# Mutating a nanobody against ribosome-binding factor A

The starting design was a nanobody modelled against ribosome-binding factor A from Polyangiaceae, with all three CDR loops touching the target.

Target sequence: MGKDRSRSRAGARSGVDADSLFGGTAARKAQRKERQLCRQVQEAVSDALAALRDDVLQDVWVMDVEPAPDASRLAVIVRGGPSSPPDEVVARLERVAGYVRSEVAAAITRKRAPTLTFQVLPPEVAP

Starting nanobody: QVQLVESGGGLVQAGGSLRLSCAASGFTFSSNIMYWYRQAPGKEREWVAAILISGSRTRYADSVKGRFTISRDNAKNTVYLQMNSLKPEDTAVYYCNVNALDESGKQKFYWGQGTQVTVSA

Numbering runs sequentially along each chain, not by an antibody scheme. CDR1 and CDR2 lay across target strands bearing Asp64, Glu66, Ile77 and Gln119. Framework Trp47 rested on the target's tail at Pro122, Glu124 and Val125, while CDR3 reached the target's Phe118 backbone and helical Pro86 and Asp87.

Nothing here was measured: all structures were predicted, and each mutation's effect was inferred from the computed interface. Every mutation was in the nanobody and was compared with the baseline, the best design up to that point.

## Leu52 to Ile

Leu52, in CDR2, packed against the target's Ile77. The isoleucine mutant ranked lower and had no reliable binding pose. Isoleucine branches closer to the backbone, so it may have filled the space toward Ile77 less well.

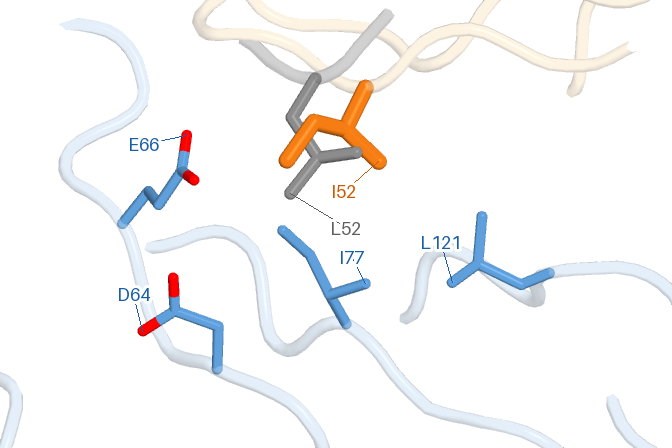
Leu52 to Ile near target Asp64, Glu66, Ile77 and Leu121, with the old side chain gray, the new one orange and the target's residues blue. Throughout, dashed lines are the polar contacts of just the one model drawn; the description keeps to bonds found in a majority of the models.

## Ile53 to Arg

The backbone of Ile53, in CDR2, hydrogen-bonded to target Glu66. Arginine was disfavored by the calculation, and the complex could not be modelled confidently. Offering a positive charge near a glutamate was evidently not enough.

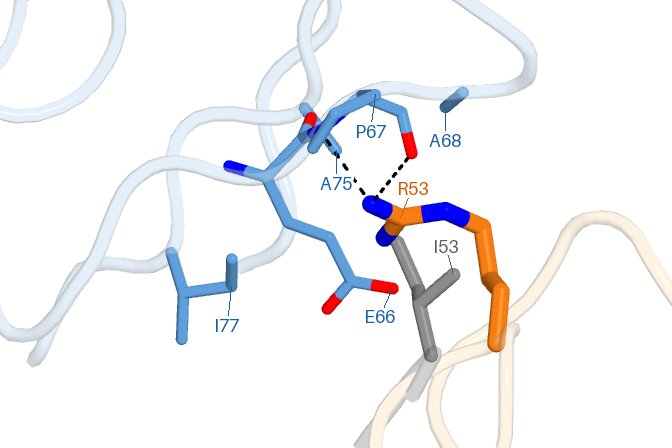
Ile53 to Arg near target Glu66, Pro67, Ala68, Ala75 and Ile77.

## Leu52 to Ser

Serine replaced the leucine that leaned on target Ile77. Predicted affinity decreased, and the pose became uncertain. A short polar side chain probably left this hydrophobic spot uncovered.

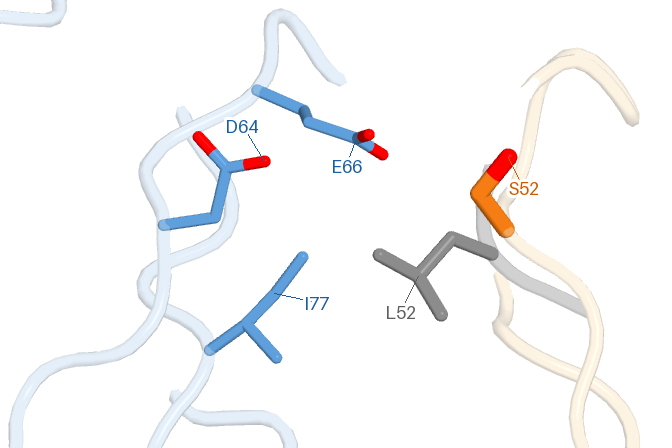
Leu52 to Ser, overlaid on the baseline pose, near target Asp64, Glu66 and Ile77.

## Phe109 to Leu

In CDR3, Phe109 packed on the target's Pro86, Asp87 and Val90. Leucine brought a predicted loss, with no dependable pose. It likely lacked the broad aromatic face needed to cover this patch.

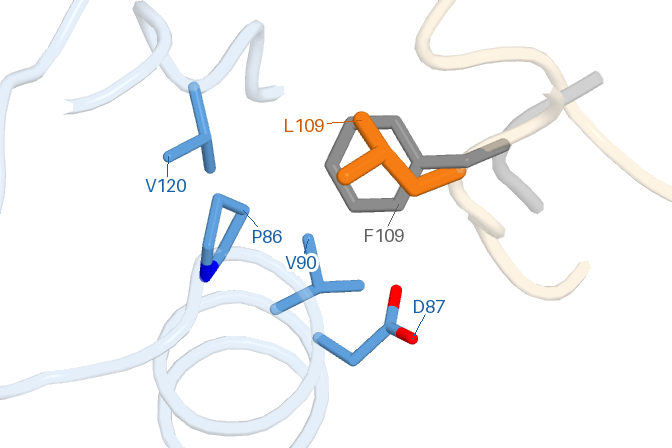
Phe109 to Leu near target Pro86, Asp87, Val90 and Val120.

## Leu52 to Gly

Glycine removed the side chain that touched target Ile77. This mutant ranked lower and could not be placed with confidence. Lost packing and a floppier CDR2 were both plausible causes.

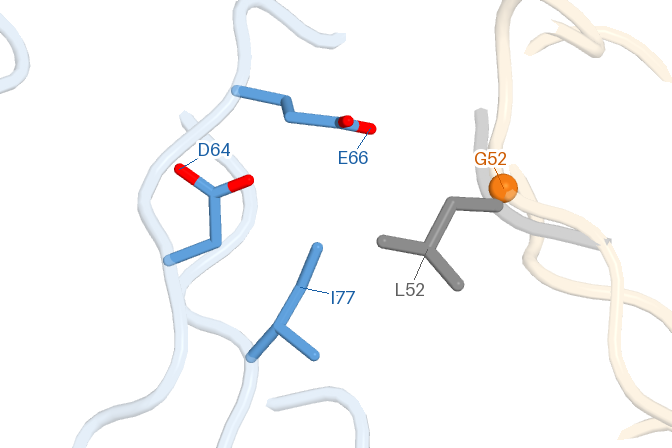
Leu52 to Gly, overlaid on the baseline pose, near target Asp64, Glu66 and Ile77.

## Tyr35 to His

Tyr35, in CDR1, hydrogen-bonded to the backbone of target Val120 and packed on Leu121 and Pro122. Histidine gave a predicted gain and entered the baseline. It kept only the Pro122 contact, but nanobody Ile33 gained a backbone hydrogen bond to target Gln119. The smaller ring may have let CDR1 settle against that strand.

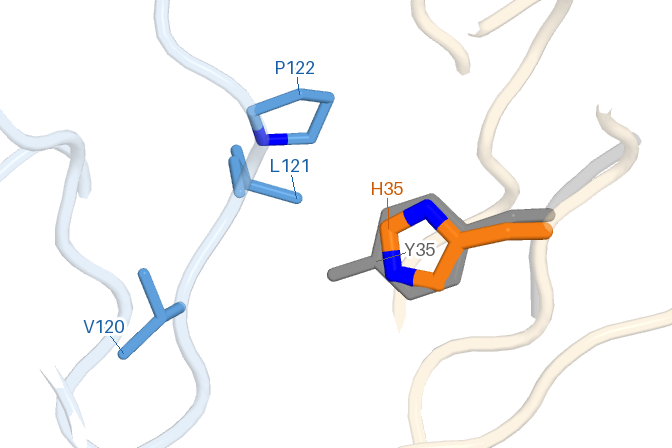
Tyr35 to His near target Val120, Leu121 and Pro122.

## Ser54 to Ala

Ser54, in CDR2, made a backbone hydrogen bond to target Glu66. Alanine ranked about the same and was not kept. The bond survived, as might be expected when it needs no side-chain hydroxyl.

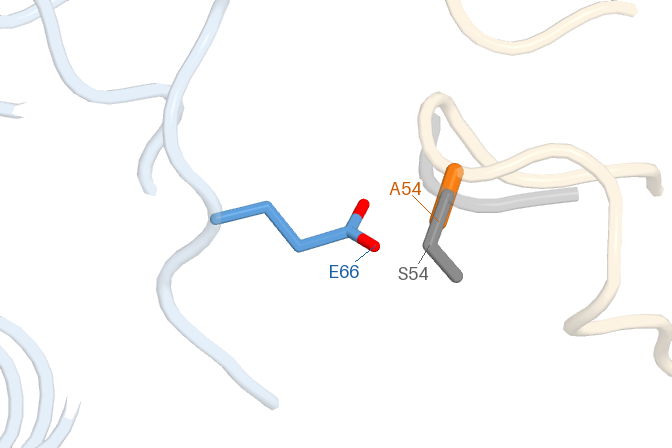
Ser54 to Ala beside target Glu66.

## Ser31 to Tyr

Ser31, in CDR1, touched target Ala68. Tyrosine left predicted affinity essentially unchanged, so serine stayed. The ring reached beyond Ala68 to target Pro69 and Arg73, but these extra contacts apparently added little.

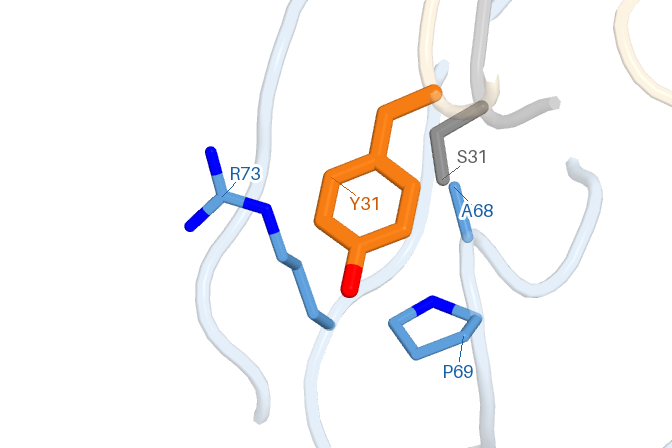
Ser31 to Tyr near target Ala68, Pro69 and Arg73.

## Ile33 to Tyr

Ile33, in CDR1, packed among target Ile77, Gln119 and Leu121, and its backbone bonded to Gln119. Tyrosine caused a large predicted loss, leaving no trustworthy pose. The long, rigid side chain probably did not fit a space that suited compact isoleucine.

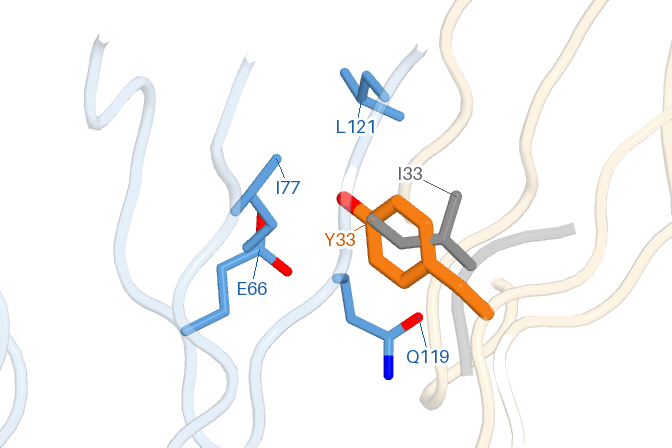
Ile33 to Tyr near target Glu66, Ile77, Gln119 and Leu121.

## Arg59 to Gln

Arg59, in CDR2, lay against Val125 in the target's tail. The calculation strongly disfavored glutamine and found no convincing pose. Arginine's length or charge may have helped hold the tail, though that packing contact alone hardly explained so large a drop.

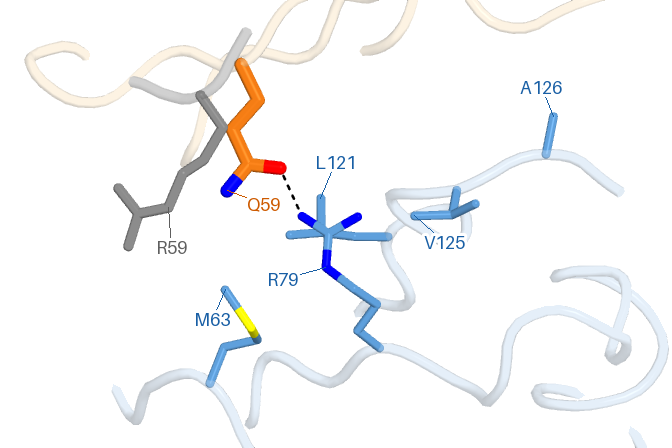
Arg59 to Gln near target Met63, Arg79, Leu121, Val125 and Ala126.

## Arg57 to His

Arg57, in CDR2, formed a salt bridge with target Asp64. Histidine ranked level with the baseline and was not adopted. It made no lasting target contact, and nanobody Ser54 lost its backbone bond to target Glu66. In CDR3, however, Asn99 bonded to the target's Phe118 backbone and Gln107 packed on target Thr117, perhaps compensating.

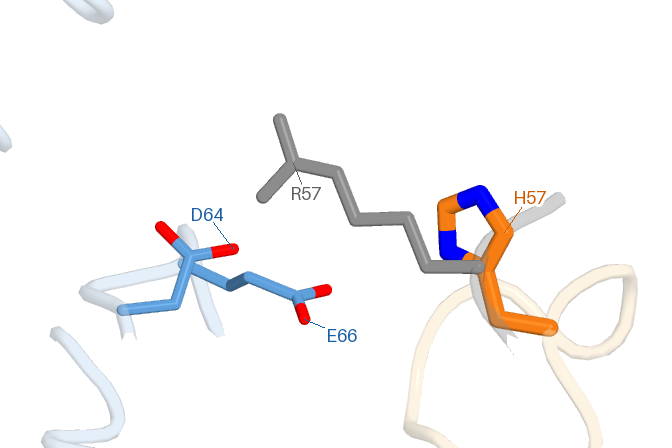
Arg57 to His near target Asp64 and Glu66.

## Phe109 to Trp

Phe109 covered target Pro86, Asp87 and Val90. With tryptophan, predicted affinity increased, and the mutation was carried forward. The indole packed on Pro86 and hydrogen-bonded to Asp87, giving up Val90. Elsewhere, nanobody Ser54 gained a hydrogen bond to target Glu66, while Asn32 lost one to target Gln119. An aromatic face with a donor NH probably suited the neighboring proline and carboxylate.

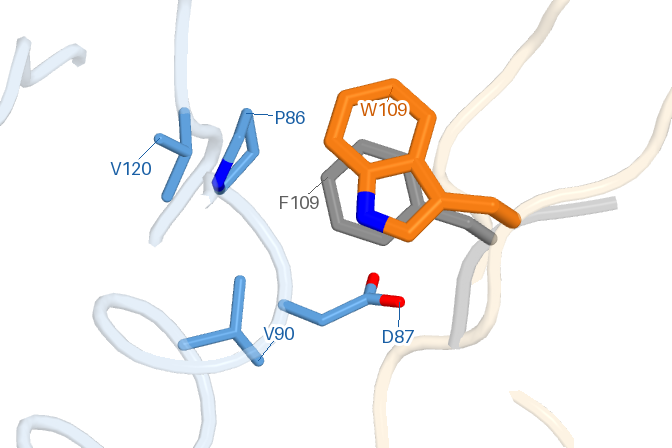
Phe109 to Trp near target Pro86, Asp87, Val90 and Val120.

## Arg57 to Tyr

Arg57 now packed against target Asp64 as well as forming the salt bridge. The tyrosine mutant ranked lower. Its ring only grazed Asp64, and nanobody Ile53 lost its backbone bond to target Glu66. Since histidine had been tolerated, the bulkier ring disturbing CDR2 seemed a likelier cause than lost charge alone.

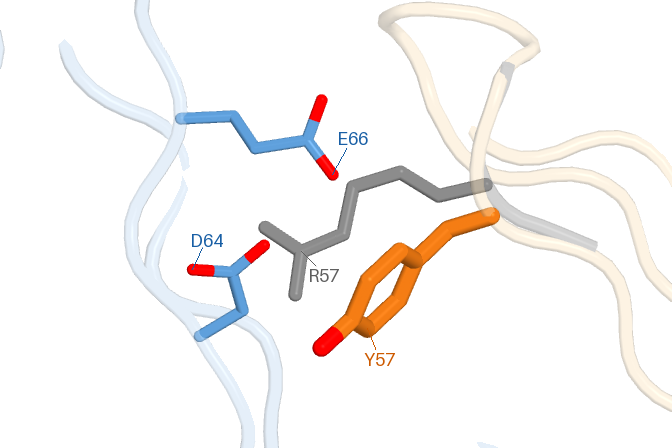
Arg57 to Tyr near target Asp64 and Glu66.

## Ser54 to Arg

By this stage, Ser54 bonded to target Glu66 through both backbone and side chain. Arginine produced a predicted loss. It kept the backbone bond and packed on Glu66 but formed no salt bridge. Nanobody Trp109 gained packing on target Val90 and Val120, while His35 came off target Pro122 and Ile53 stopped packing on Glu66. Given alanine's earlier neutrality, added bulk may have shifted the fit.

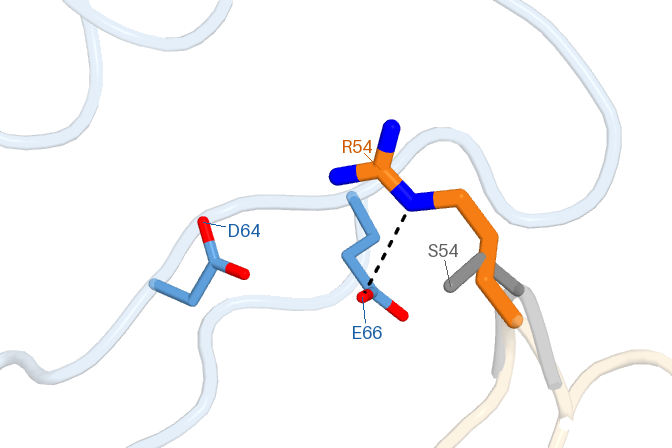
Ser54 to Arg near target Asp64 and Glu66.

## Leu52 to Asp

In this baseline, Leu52 packed on target Glu66 and Ile77. Predicted affinity fell sharply with aspartate, and no credible pose emerged. The mutation probably both removed hydrophobic cover and put a repelling charge near target Asp64 and Glu66.

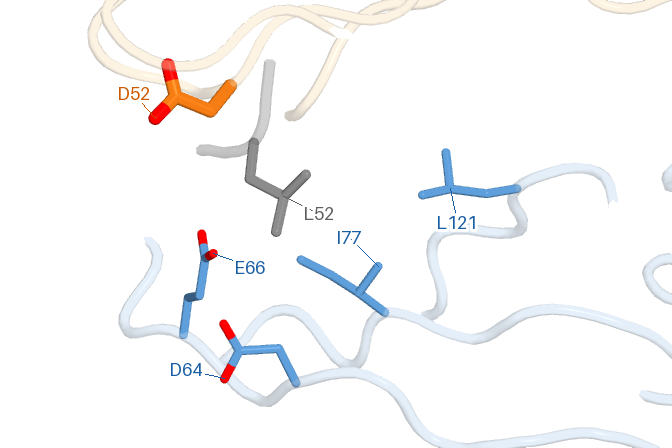
Leu52 to Asp near target Asp64, Glu66, Ile77 and Leu121.

## Leu52 to Trp

Tryptophan replaced the same leucine, which rested on target Glu66 and Ile77. The calculation favored this mutant, and it became the baseline. Trp52 kept those contacts, extended to target Met63, Asp64 and Leu121, and hydrogen-bonded to Asp64. Nanobody Asn32 regained its bond to target Gln119, while Ser31 traded a backbone bond to Gln119 for a bond to the target's Ala68 backbone. The site apparently rewarded reach and broad packing, which isoleucine, serine, glycine and aspartate could not supply.

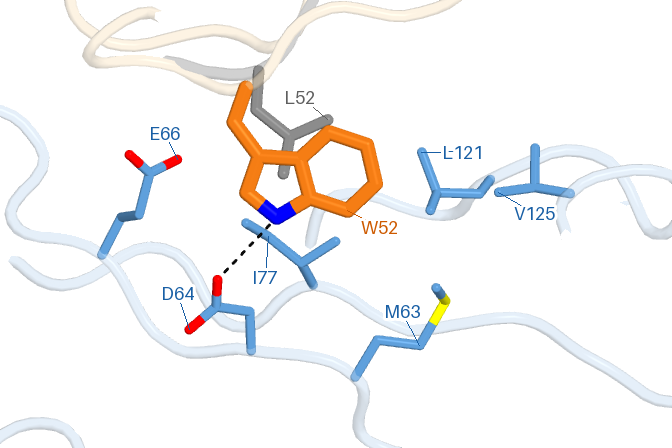
Leu52 to Trp near target Met63, Asp64, Glu66, Ile77, Leu121 and Val125.

## Arg57 to Met

Arg57 still formed its salt bridge with target Asp64. Methionine gave neither a predicted gain nor a loss, and arginine was retained. The new side chain scarcely met Asp64, again suggesting that the salt bridge was dispensable.

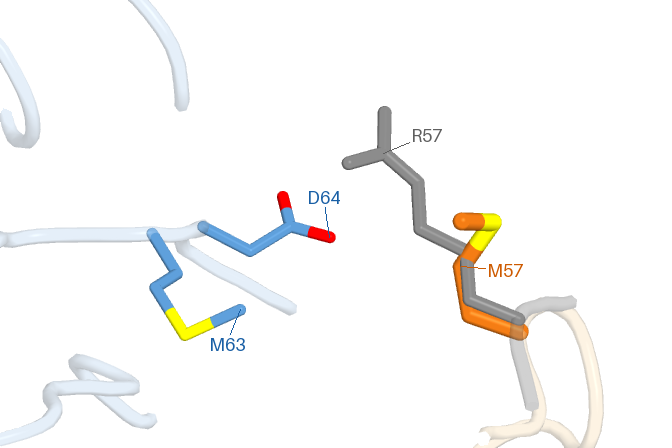
Arg57 to Met near target Met63 and Asp64.

## Asn99 to Arg

Asn99, in CDR3, only brushed target Phe118 and Gln119. Arginine made no clear difference to the ranking and was not kept. It packed on target Val90 and formed a salt bridge with Glu94, but nanobody His35 lost its packing on target Pro122. These changes may have cancelled out.

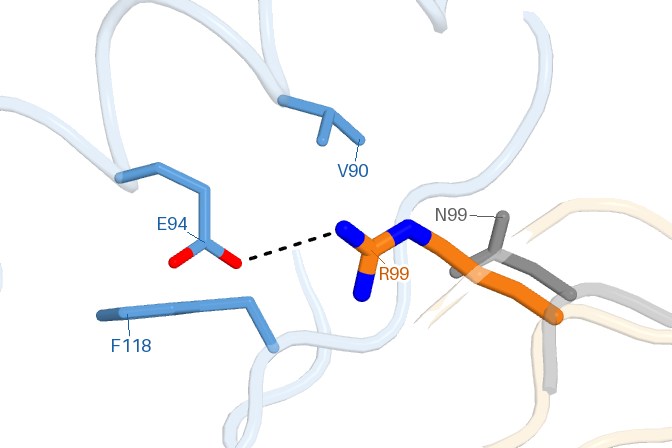
Asn99 to Arg near target Val90, Glu94 and Phe118.

## The final design

The best design combined Tyr35 to His, Phe109 to Trp and Leu52 to Trp. It ranked far higher than the start, and its interface was predicted with confidence.

Final nanobody: QVQLVESGGGLVQAGGSLRLSCAASGFTFSSNIMHWYRQAPGKEREWVAAIWISGSRTRYADSVKGRFTISRDNAKNTVYLQMNSLKPEDTAVYYCNVNALDESGKQKWYWGQGTQVTVSA

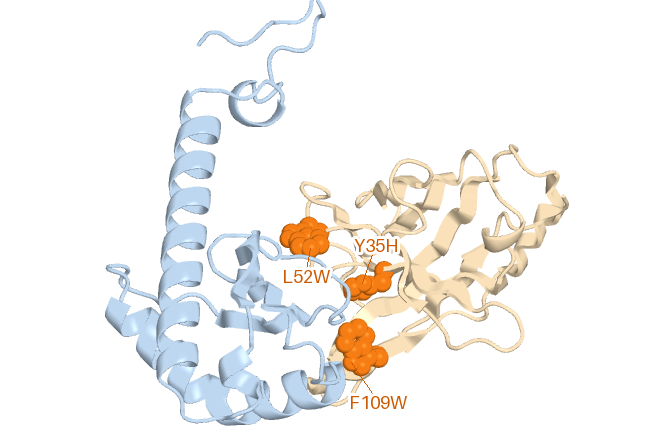
The final complex, with the target pale blue, the nanobody pale orange and the side chains that differ from the start as orange spheres.

## What this target wants from a binder

The predictions favored tryptophan at nanobody positions 52 and 109, where packing came with a hydrogen bond to a target aspartate. Trp52 covered the strand surface around target Ile77 and bonded to Asp64, while Trp109 met helical Pro86 and bonded to Asp87. They also favored compact Ile33 against target Ile77, Gln119 and Leu121, and histidine over tyrosine at position 35, beside target Pro122.

Arg59 was preferred to glutamine at the target's tail, where it finally packed on Val125 and bonded to the Ala126 backbone. Nanobody Trp47, Asn32 and Gln107 also held contacts in the final model, but none was mutated.

The calculation disfavored small, β-branched or acidic residues at nanobody position 52, leucine at 109, tyrosine at 33 or 57, and arginine at 53 or 54, whose backbones held target Glu66. Positions 31 and 99 tolerated larger side chains, and 57 tolerated histidine or methionine, but extra contacts or a salt bridge did not in themselves raise predicted affinity.